Biochemist: The target is a bacterial ChsH2 C-terminal OB-fold domain-containing protein: MPEARVQILRCGRCGTLDAGPRLLCPKCHAAAMEPREVDGAGKLLSWTIIRRAPARLRALQPYAVCVVDLDAGVRVTGRLQSIEGSFTPGARVRCVARESDVAIFTAEG

The starting minibinder is: SKNMNAIELFIIAVNFIRNIDPESEGYVFMAFAKVLASDDREEEKSYLRKIKTYLEKLKKKKSPEDALEIEMMIKMLEDYINS

In silico complex, binder last:
């Protein structure tokens, strides 16, 4: 199963992690947010399935947008690779790809 | 790439609002879900303008630092609406 890391921001001054985008650190307000890659494993917090998409998005239909609480201690929004699995809040998921800076997650089985 | 699609904009907006105003995350998430489910461009723009208006009101309640960040997000929405 392919694995991918997730790109986030880390404050160079205080170490606060943020999914981004941001100009200033949400904790200390320093203009020091730097890209970092973190492990893509975490827990699925929520998701929404989009079953009908306009023609320009047809290749992705159906798809789901999700919020994942990464083990690294930062929440990120991304997509689920497939909606055909059974998902529950707290299910283990893992990042398997990034497309245009969007993390794509699947169930850890 | 500077050609952002609606899914990317949604993801950016939800990630953005989470640390600016956690109480707004649910609203932003669901409002953007309606953007993504829109059948035509005018409906899409209508929901995006509602999100923009929401952020304009939020900006007025926030510190100068957070207002700067919110203004950046508003600009991204405007650029998408006008694209």
């Amino acid at each position: 199963m392919p694995e991918a890391r997730v790109q986030i921001l880390r404050c160079g001054r205080c170490g606060t992690l943020d999914a981004g985008p941001r100009l200033l650190c949400p904790k200390c307000h320093a203009a020091a947010m730097e890209p970092r890659e973190v492990d893509g494993a975490g827990k699925l917090l929520s998701w929404t399935i989009i079953r009908r998409a306009p023609a320009r998005l047809r290749a992705l239909q159906p798809y789901a947008v999700c919020v994942v609480d990464l083990d690294a201690g930062v929440r990120v929004t991304g997509r689920l690779q497939s909606i055909e699995g059974s998902f529950t809040p707290g299910a283990r998921v893992r990042c398997v790809a990034r497309e245009s800076d969007v993390a794509i997650f699947t169930a850890e089985g | 790439s500077k050609n952002m699609n609606a899914i990317e904009l949604f993801i950016i907006a939800v990630n953005f609002i989470r640390n600016i105003d956690p109480e707004s995350e649910g609203y932003v998430f669901m409002a953007f879900a309606k953007v993504l489910a829109s059948d035509d461009r005018e409906e899409e723009k209508s929901y995006l303008r509602k999100i923009k208006t929401y952020l304009e009101k939020l900006k007025k309640k926030k510190s100068p630092e957070d207002a700067l960040e919110i203004e950046m997000m508003i600009k991204m929405l405007e650029d998408y609406i006008n694209s």

Structural biologist: Every structure and outcome here reflects a computed prediction of the interface, not a laboratory measurement.

Biochemist: What does I12A with E44D do?

Structural biologist: Binder I12, in helix 1, touches target P21, and binder E44, in helix 3, forms a salt bridge with target R56. The candidate ranks about the same, so the starting design remains the baseline. Both shorter side chains keep their partners, which may explain the tie.

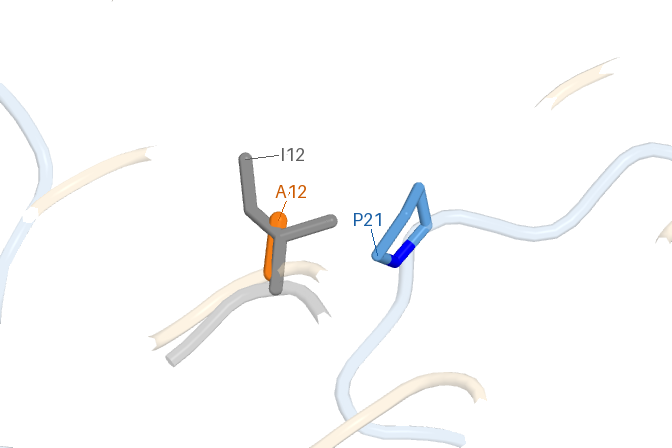
I12A beside target P21, with the old side chain gray, the new one orange and target residues blue. These views use one predicted model apiece and draw its polar contacts as dashes; the text follows the consensus of the predictions, so the two can differ.

Biochemist: And E69V, in helix 4?

Structural biologist: The glutamate lies against target R22 and L23 and hydrogen-bonds to the backbone of L23 and L24. Valine ranks far worse. The binder can no longer be placed with confidence, plausibly because a hydrocarbon side chain cannot supply those bonds.

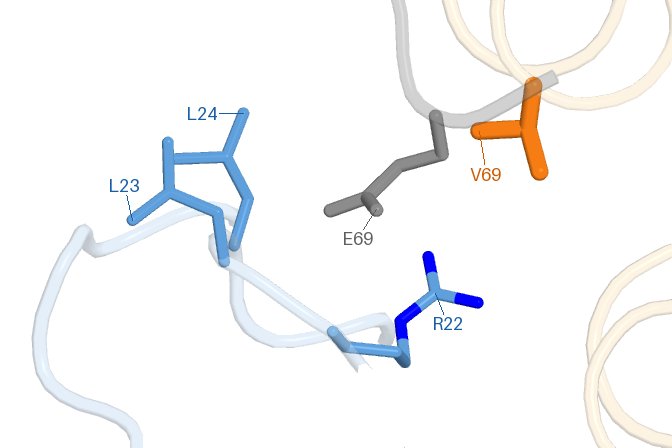
E69V with target R22, L23 and L24.

Biochemist: What about N15S, in helix 1?

Structural biologist: The asparagine touches target A19 and hydrogen-bonds to both the backbone and side chain of target T77. The predicted effect is strongly negative, and no reliable arrangement emerges. Serine is also polar, but probably too short to make the same bonds.

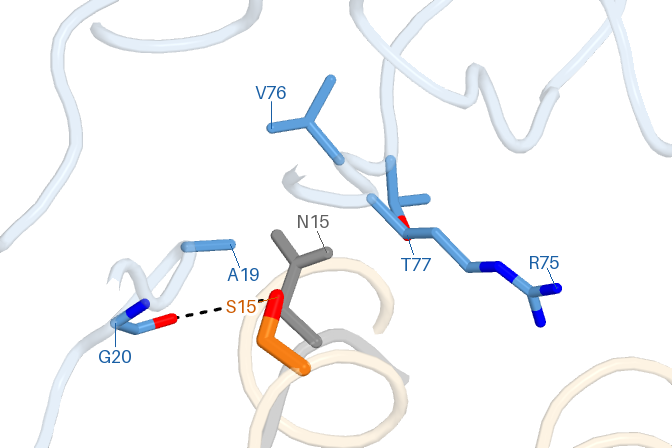
N15S near target A19, G20 and T77.

Biochemist: How does R18L fare, a turn further along?

Structural biologist: The arginine rests on target R75 and hydrogen-bonds to its backbone and to target T77. The ranking hardly moves, so arginine stays. Leucine meets target V67, R75 and V76, suggesting that nonpolar contact can compensate for the lost bonds here.

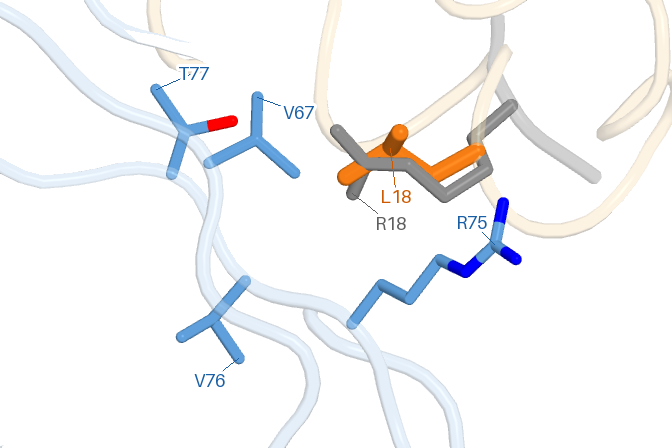
R18L among target V67, R75, V76 and T77.

Biochemist: What happens with L68M?

Structural biologist: This helix 4 leucine touches target L23. The predicted effect is neutral, and the baseline holds. Methionine touches target L24 instead, apparently trading one hydrophobic contact for a comparable one.

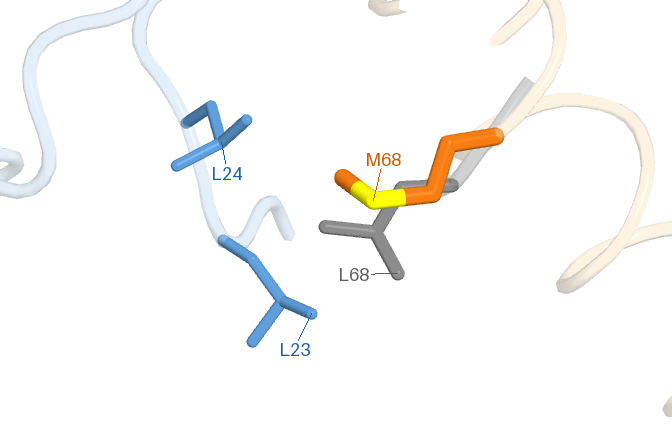
L68M beside target L23 and L24.

Biochemist: And I7T, early in helix 1?

Structural biologist: The isoleucine sits against target Y63 and R79. This candidate ranks level with the baseline and is not kept. Threonine only grazes Y63, but binder L36 now reaches that tyrosine and the backbone of binder F16 bonds to target R22, perhaps offsetting the loss.

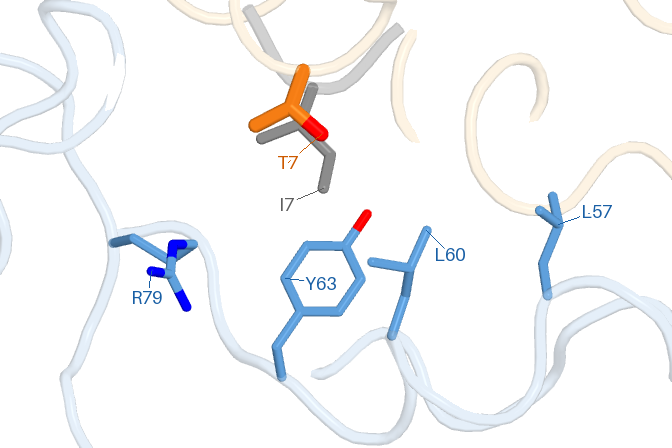
I7T near target L57, L60, Y63 and R79.

Biochemist: What does I7L do at that position?

Structural biologist: It replaces the same isoleucine against target Y63 and R79, again with no appreciable change in rank. Leucine retains only the Y63 contact, so touching R79 seems dispensable. Isoleucine stays.

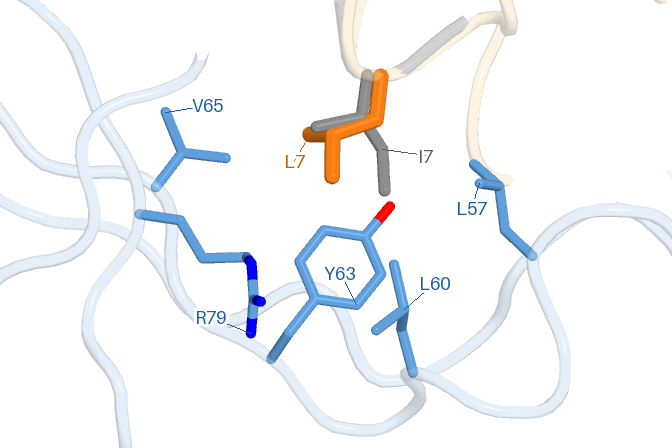
I7L with target L57, L60, Y63, V65 and R79.

Biochemist: How about E69I?

Structural biologist: This removes the glutamate that touches target R22 and bonds to the backbone of target L23 and L24. It ranks far worse, leaving the binder's placement uncertain. Isoleucine is larger than valine but equally unable to make those bonds, which likely explains both results.

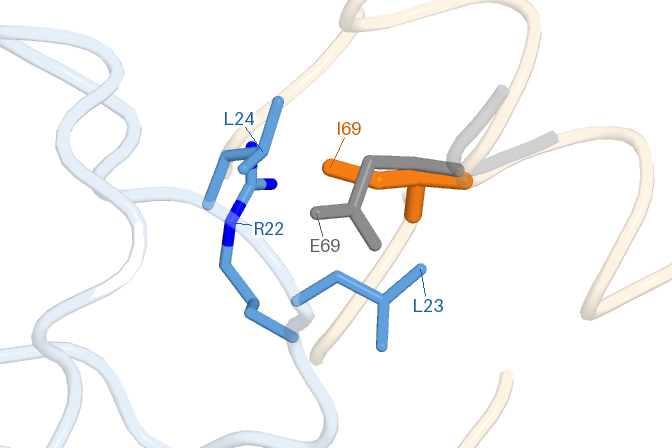
E69I laid onto the earlier design's pose, with target R22, L23 and L24.

Biochemist: What comes of combining F10Y and A33G?

Structural biologist: Binder F10, in helix 1, contacts target V65, while binder A33, in helix 2, brushes target T48 and I50. The predicted effect is negative. Tyrosine still meets V65, and glycine has no consistent partner. The added hydroxyl may suit that nonpolar spot poorly, or glycine may loosen the helix, but the pair cannot separate these explanations.

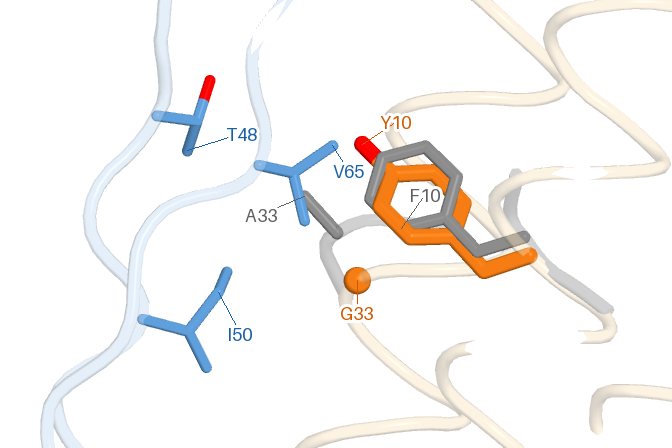
F10Y and A33G with target T48, I50 and V65.

Biochemist: And I12K?

Structural biologist: That is the helix 1 isoleucine against target P21. Lysine ranks better and becomes part of the baseline. It keeps the P21 contact, which binder F16 now shares, and binder N5 reaches target L57, although some contacts disappear, including the salt bridge to target R56. Since alanine was tolerated too, a bulky hydrophobe seems unnecessary. A positive charge may suit nearby target D101, though no salt bridge to it appears in this candidate.

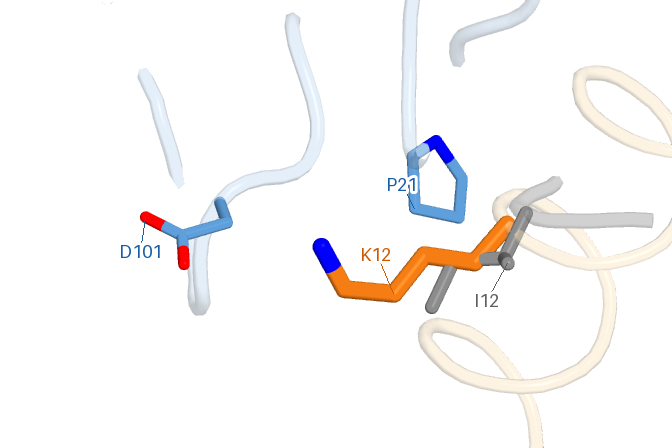
I12K near target P21 and D101.

Biochemist: What about E69K with M72G?

Structural biologist: Both are in helix 4, where the glutamate bonds to the target's L23 and L24 backbone and the methionine lies across target P21, R22 and L23. The pair ranks far worse, with no trustworthy structure for the complex. Lysine could repel R22 and forfeit the bonds, while glycine removes packing and may weaken the helix. Either or both could be responsible.

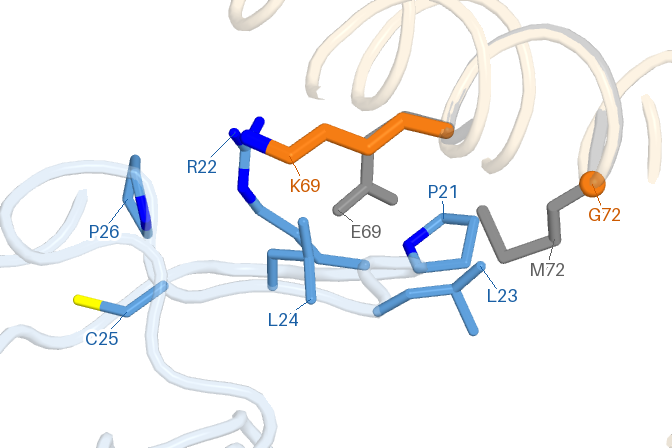
E69K and M72G laid onto the earlier design's pose, with target P21 through P26.

Biochemist: How do I11W and F29A fare together?

Structural biologist: Binder I11, in helix 1, sits against target T77, G78 and V102, and binder F29, in helix 2, touches target T48. The predicted effect is strongly negative, and the new contacts cannot be read reliably. Tryptophan may crowd the target's strands, or alanine may leave a hollow, but neither mutation is isolated.

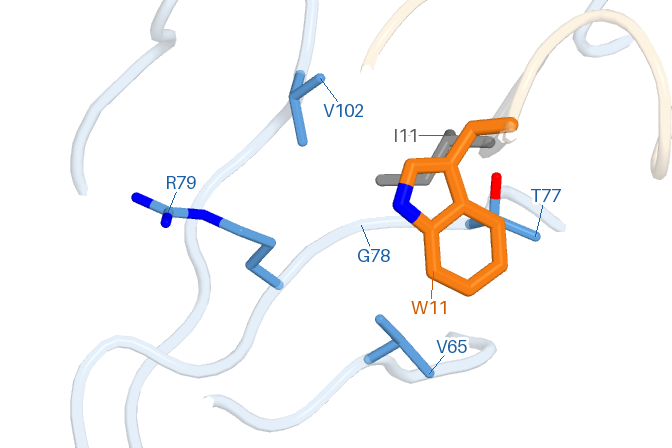
I11W among target V65, T77, G78, R79 and V102.

Biochemist: And L68I with M73I?

Structural biologist: In helix 4, the leucine contacts target L23 and the methionine just skims target P21. This candidate ranks worse. Each isoleucine makes only faint contact with the same partner, and binder E8 loses target V102. Branching near the backbone may suit this helix less well, though the cost cannot be assigned to either mutation.

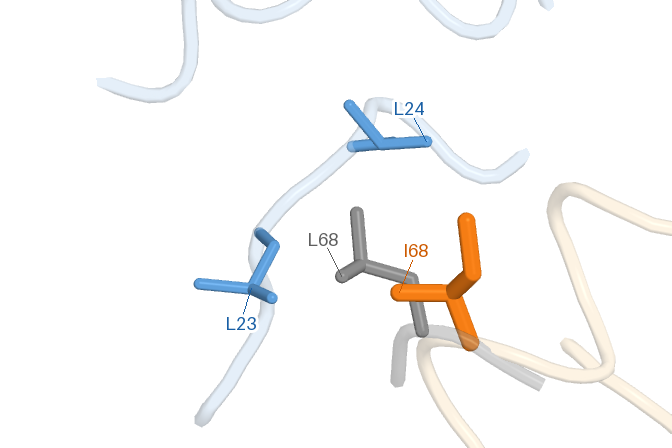
L68I beside target L23 and L24.

Biochemist: What does I11T do?

Structural biologist: It changes the isoleucine facing target T77, G78 and V102. The candidate ranks far better and is the new baseline. Threonine keeps T77 and V102, while binder F10 and V14 gain contact with target T77, and binder I7 with target V102. A smaller, more polar side chain may let helix 1 settle more snugly onto the strands.

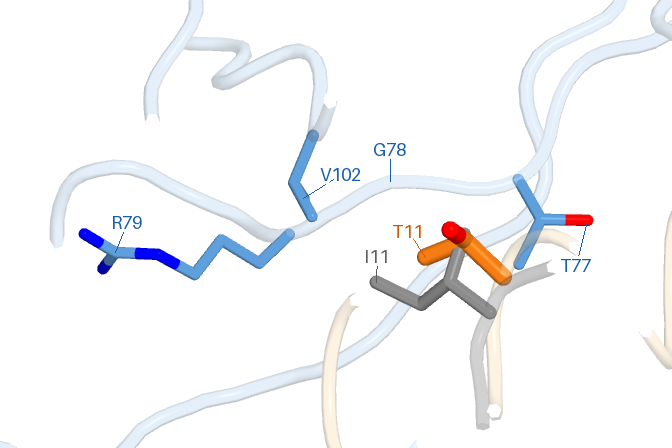
I11T with target T77, G78, R79 and V102.

Biochemist: What about N19S with F29W?

Structural biologist: Binder N19, in helix 1, hydrogen-bonds to target D18 and touches target P26. In this baseline, binder F29 covers target T48, V65 and V67. The predicted effect is positive, and both mutations carry forward. Serine bonds to target D18 and R22, while tryptophan adds a hydrogen bond to target T48 and reaches target C66 and T77. Binder K12 also gains a salt bridge with target D101. Extra polar bonds or broader packing could explain the gain.

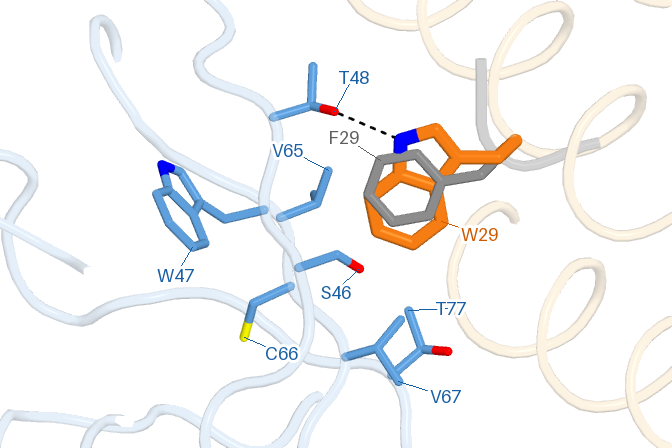
F29W against target T48, V65, C66, V67 and T77.

Biochemist: And D39E?

Structural biologist: This aspartate, in a binder loop, has only glancing contact with target R52. The predicted effect is neutral, so aspartate stays. Glutamate finds no lasting partner, which suggests a peripheral position.

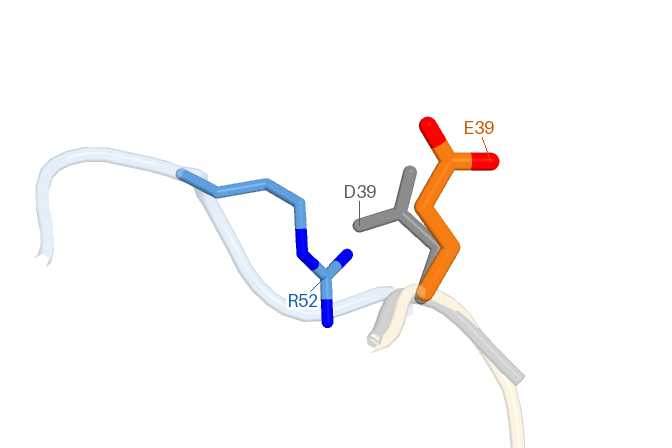
D39E near target R52.

Biochemist: What happens with the reversal, W29F?

Structural biologist: The tryptophan bonds to target T48 and spreads over V65, C66, V67 and T77 on the target's strands. Phenylalanine ranks about the same, so the baseline keeps tryptophan. The smaller ring loses the hydrogen bond but covers much of that patch and touches target W47. That bond therefore looks optional, hinting that N19S mattered more in the earlier pair.

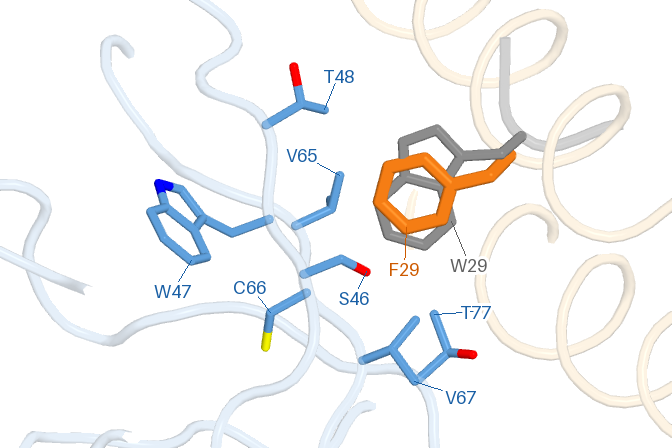
W29F against target W47, T48, V65, C66 and V67.

Biochemist: And W29F together with E69M?

Structural biologist: The tryptophan covers that same patch, while the glutamate has a salt bridge to target R22 and bonds to the target's L23 and L24 backbone. The candidate ranks worse and is dropped. Phenylalanine retains most of the ring contacts, and methionine touches R22 and L23 but loses the polar links. Because W29F alone is neutral, E69M is the likely cause.

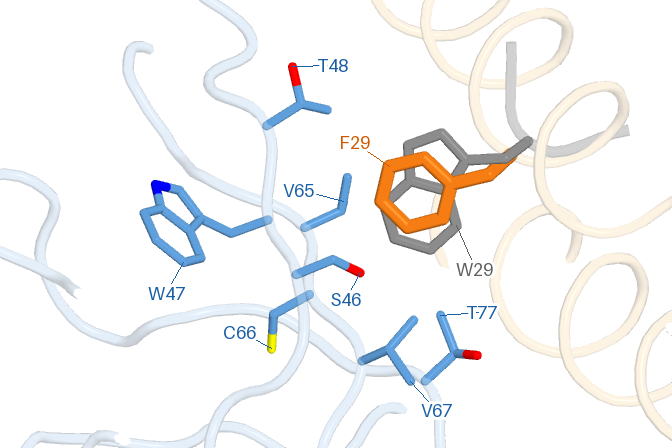
W29F with target W47, T48, V65 and V67.

Biochemist: Which design is best overall?

Structural biologist: The one carrying I11T, I12K, N19S and F29W ranks far better than the start and has a confidently predicted interface: SKNMNAIELFTKAVNFIRSIDPESEGYVWMAFAKVLASDDREEEKSYLRKIKTYLEKLKKKKSPEDALEIEMMIKMLEDYINS

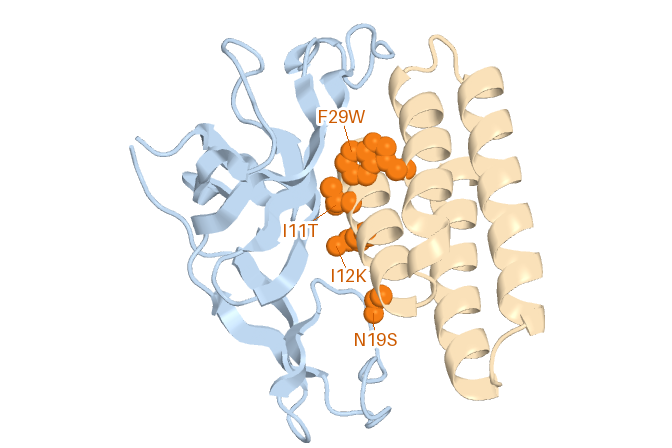
The final complex, with the target pale blue, the binder pale orange and side chains that differ from the start as orange spheres.

Biochemist: So what does this target want from a binder?

Structural biologist: The predictions favor polar anchors that reach the target's backbone: binder N15 at target T77, and binder E69 at target L23 and L24, with its charge beside target R22. Along binder helix 1, they favor a compact threonine at 11, lysine at 12 near target P21 and D101, and probably serine at 19, bonding to target D18 and R22. Either phenylalanine or tryptophan at binder position 29 suits the patch around target T48, V65 and V67, while binder positions 7, 18 and 39 tolerate the substitutions tried.

The predictions argue against shortening binder N15 to serine or making binder E69 hydrophobic. Lysine at 69, tryptophan at 11, alanine at 29 and glycine within the binder's helices also look unfavorable, though that evidence comes only from paired mutations.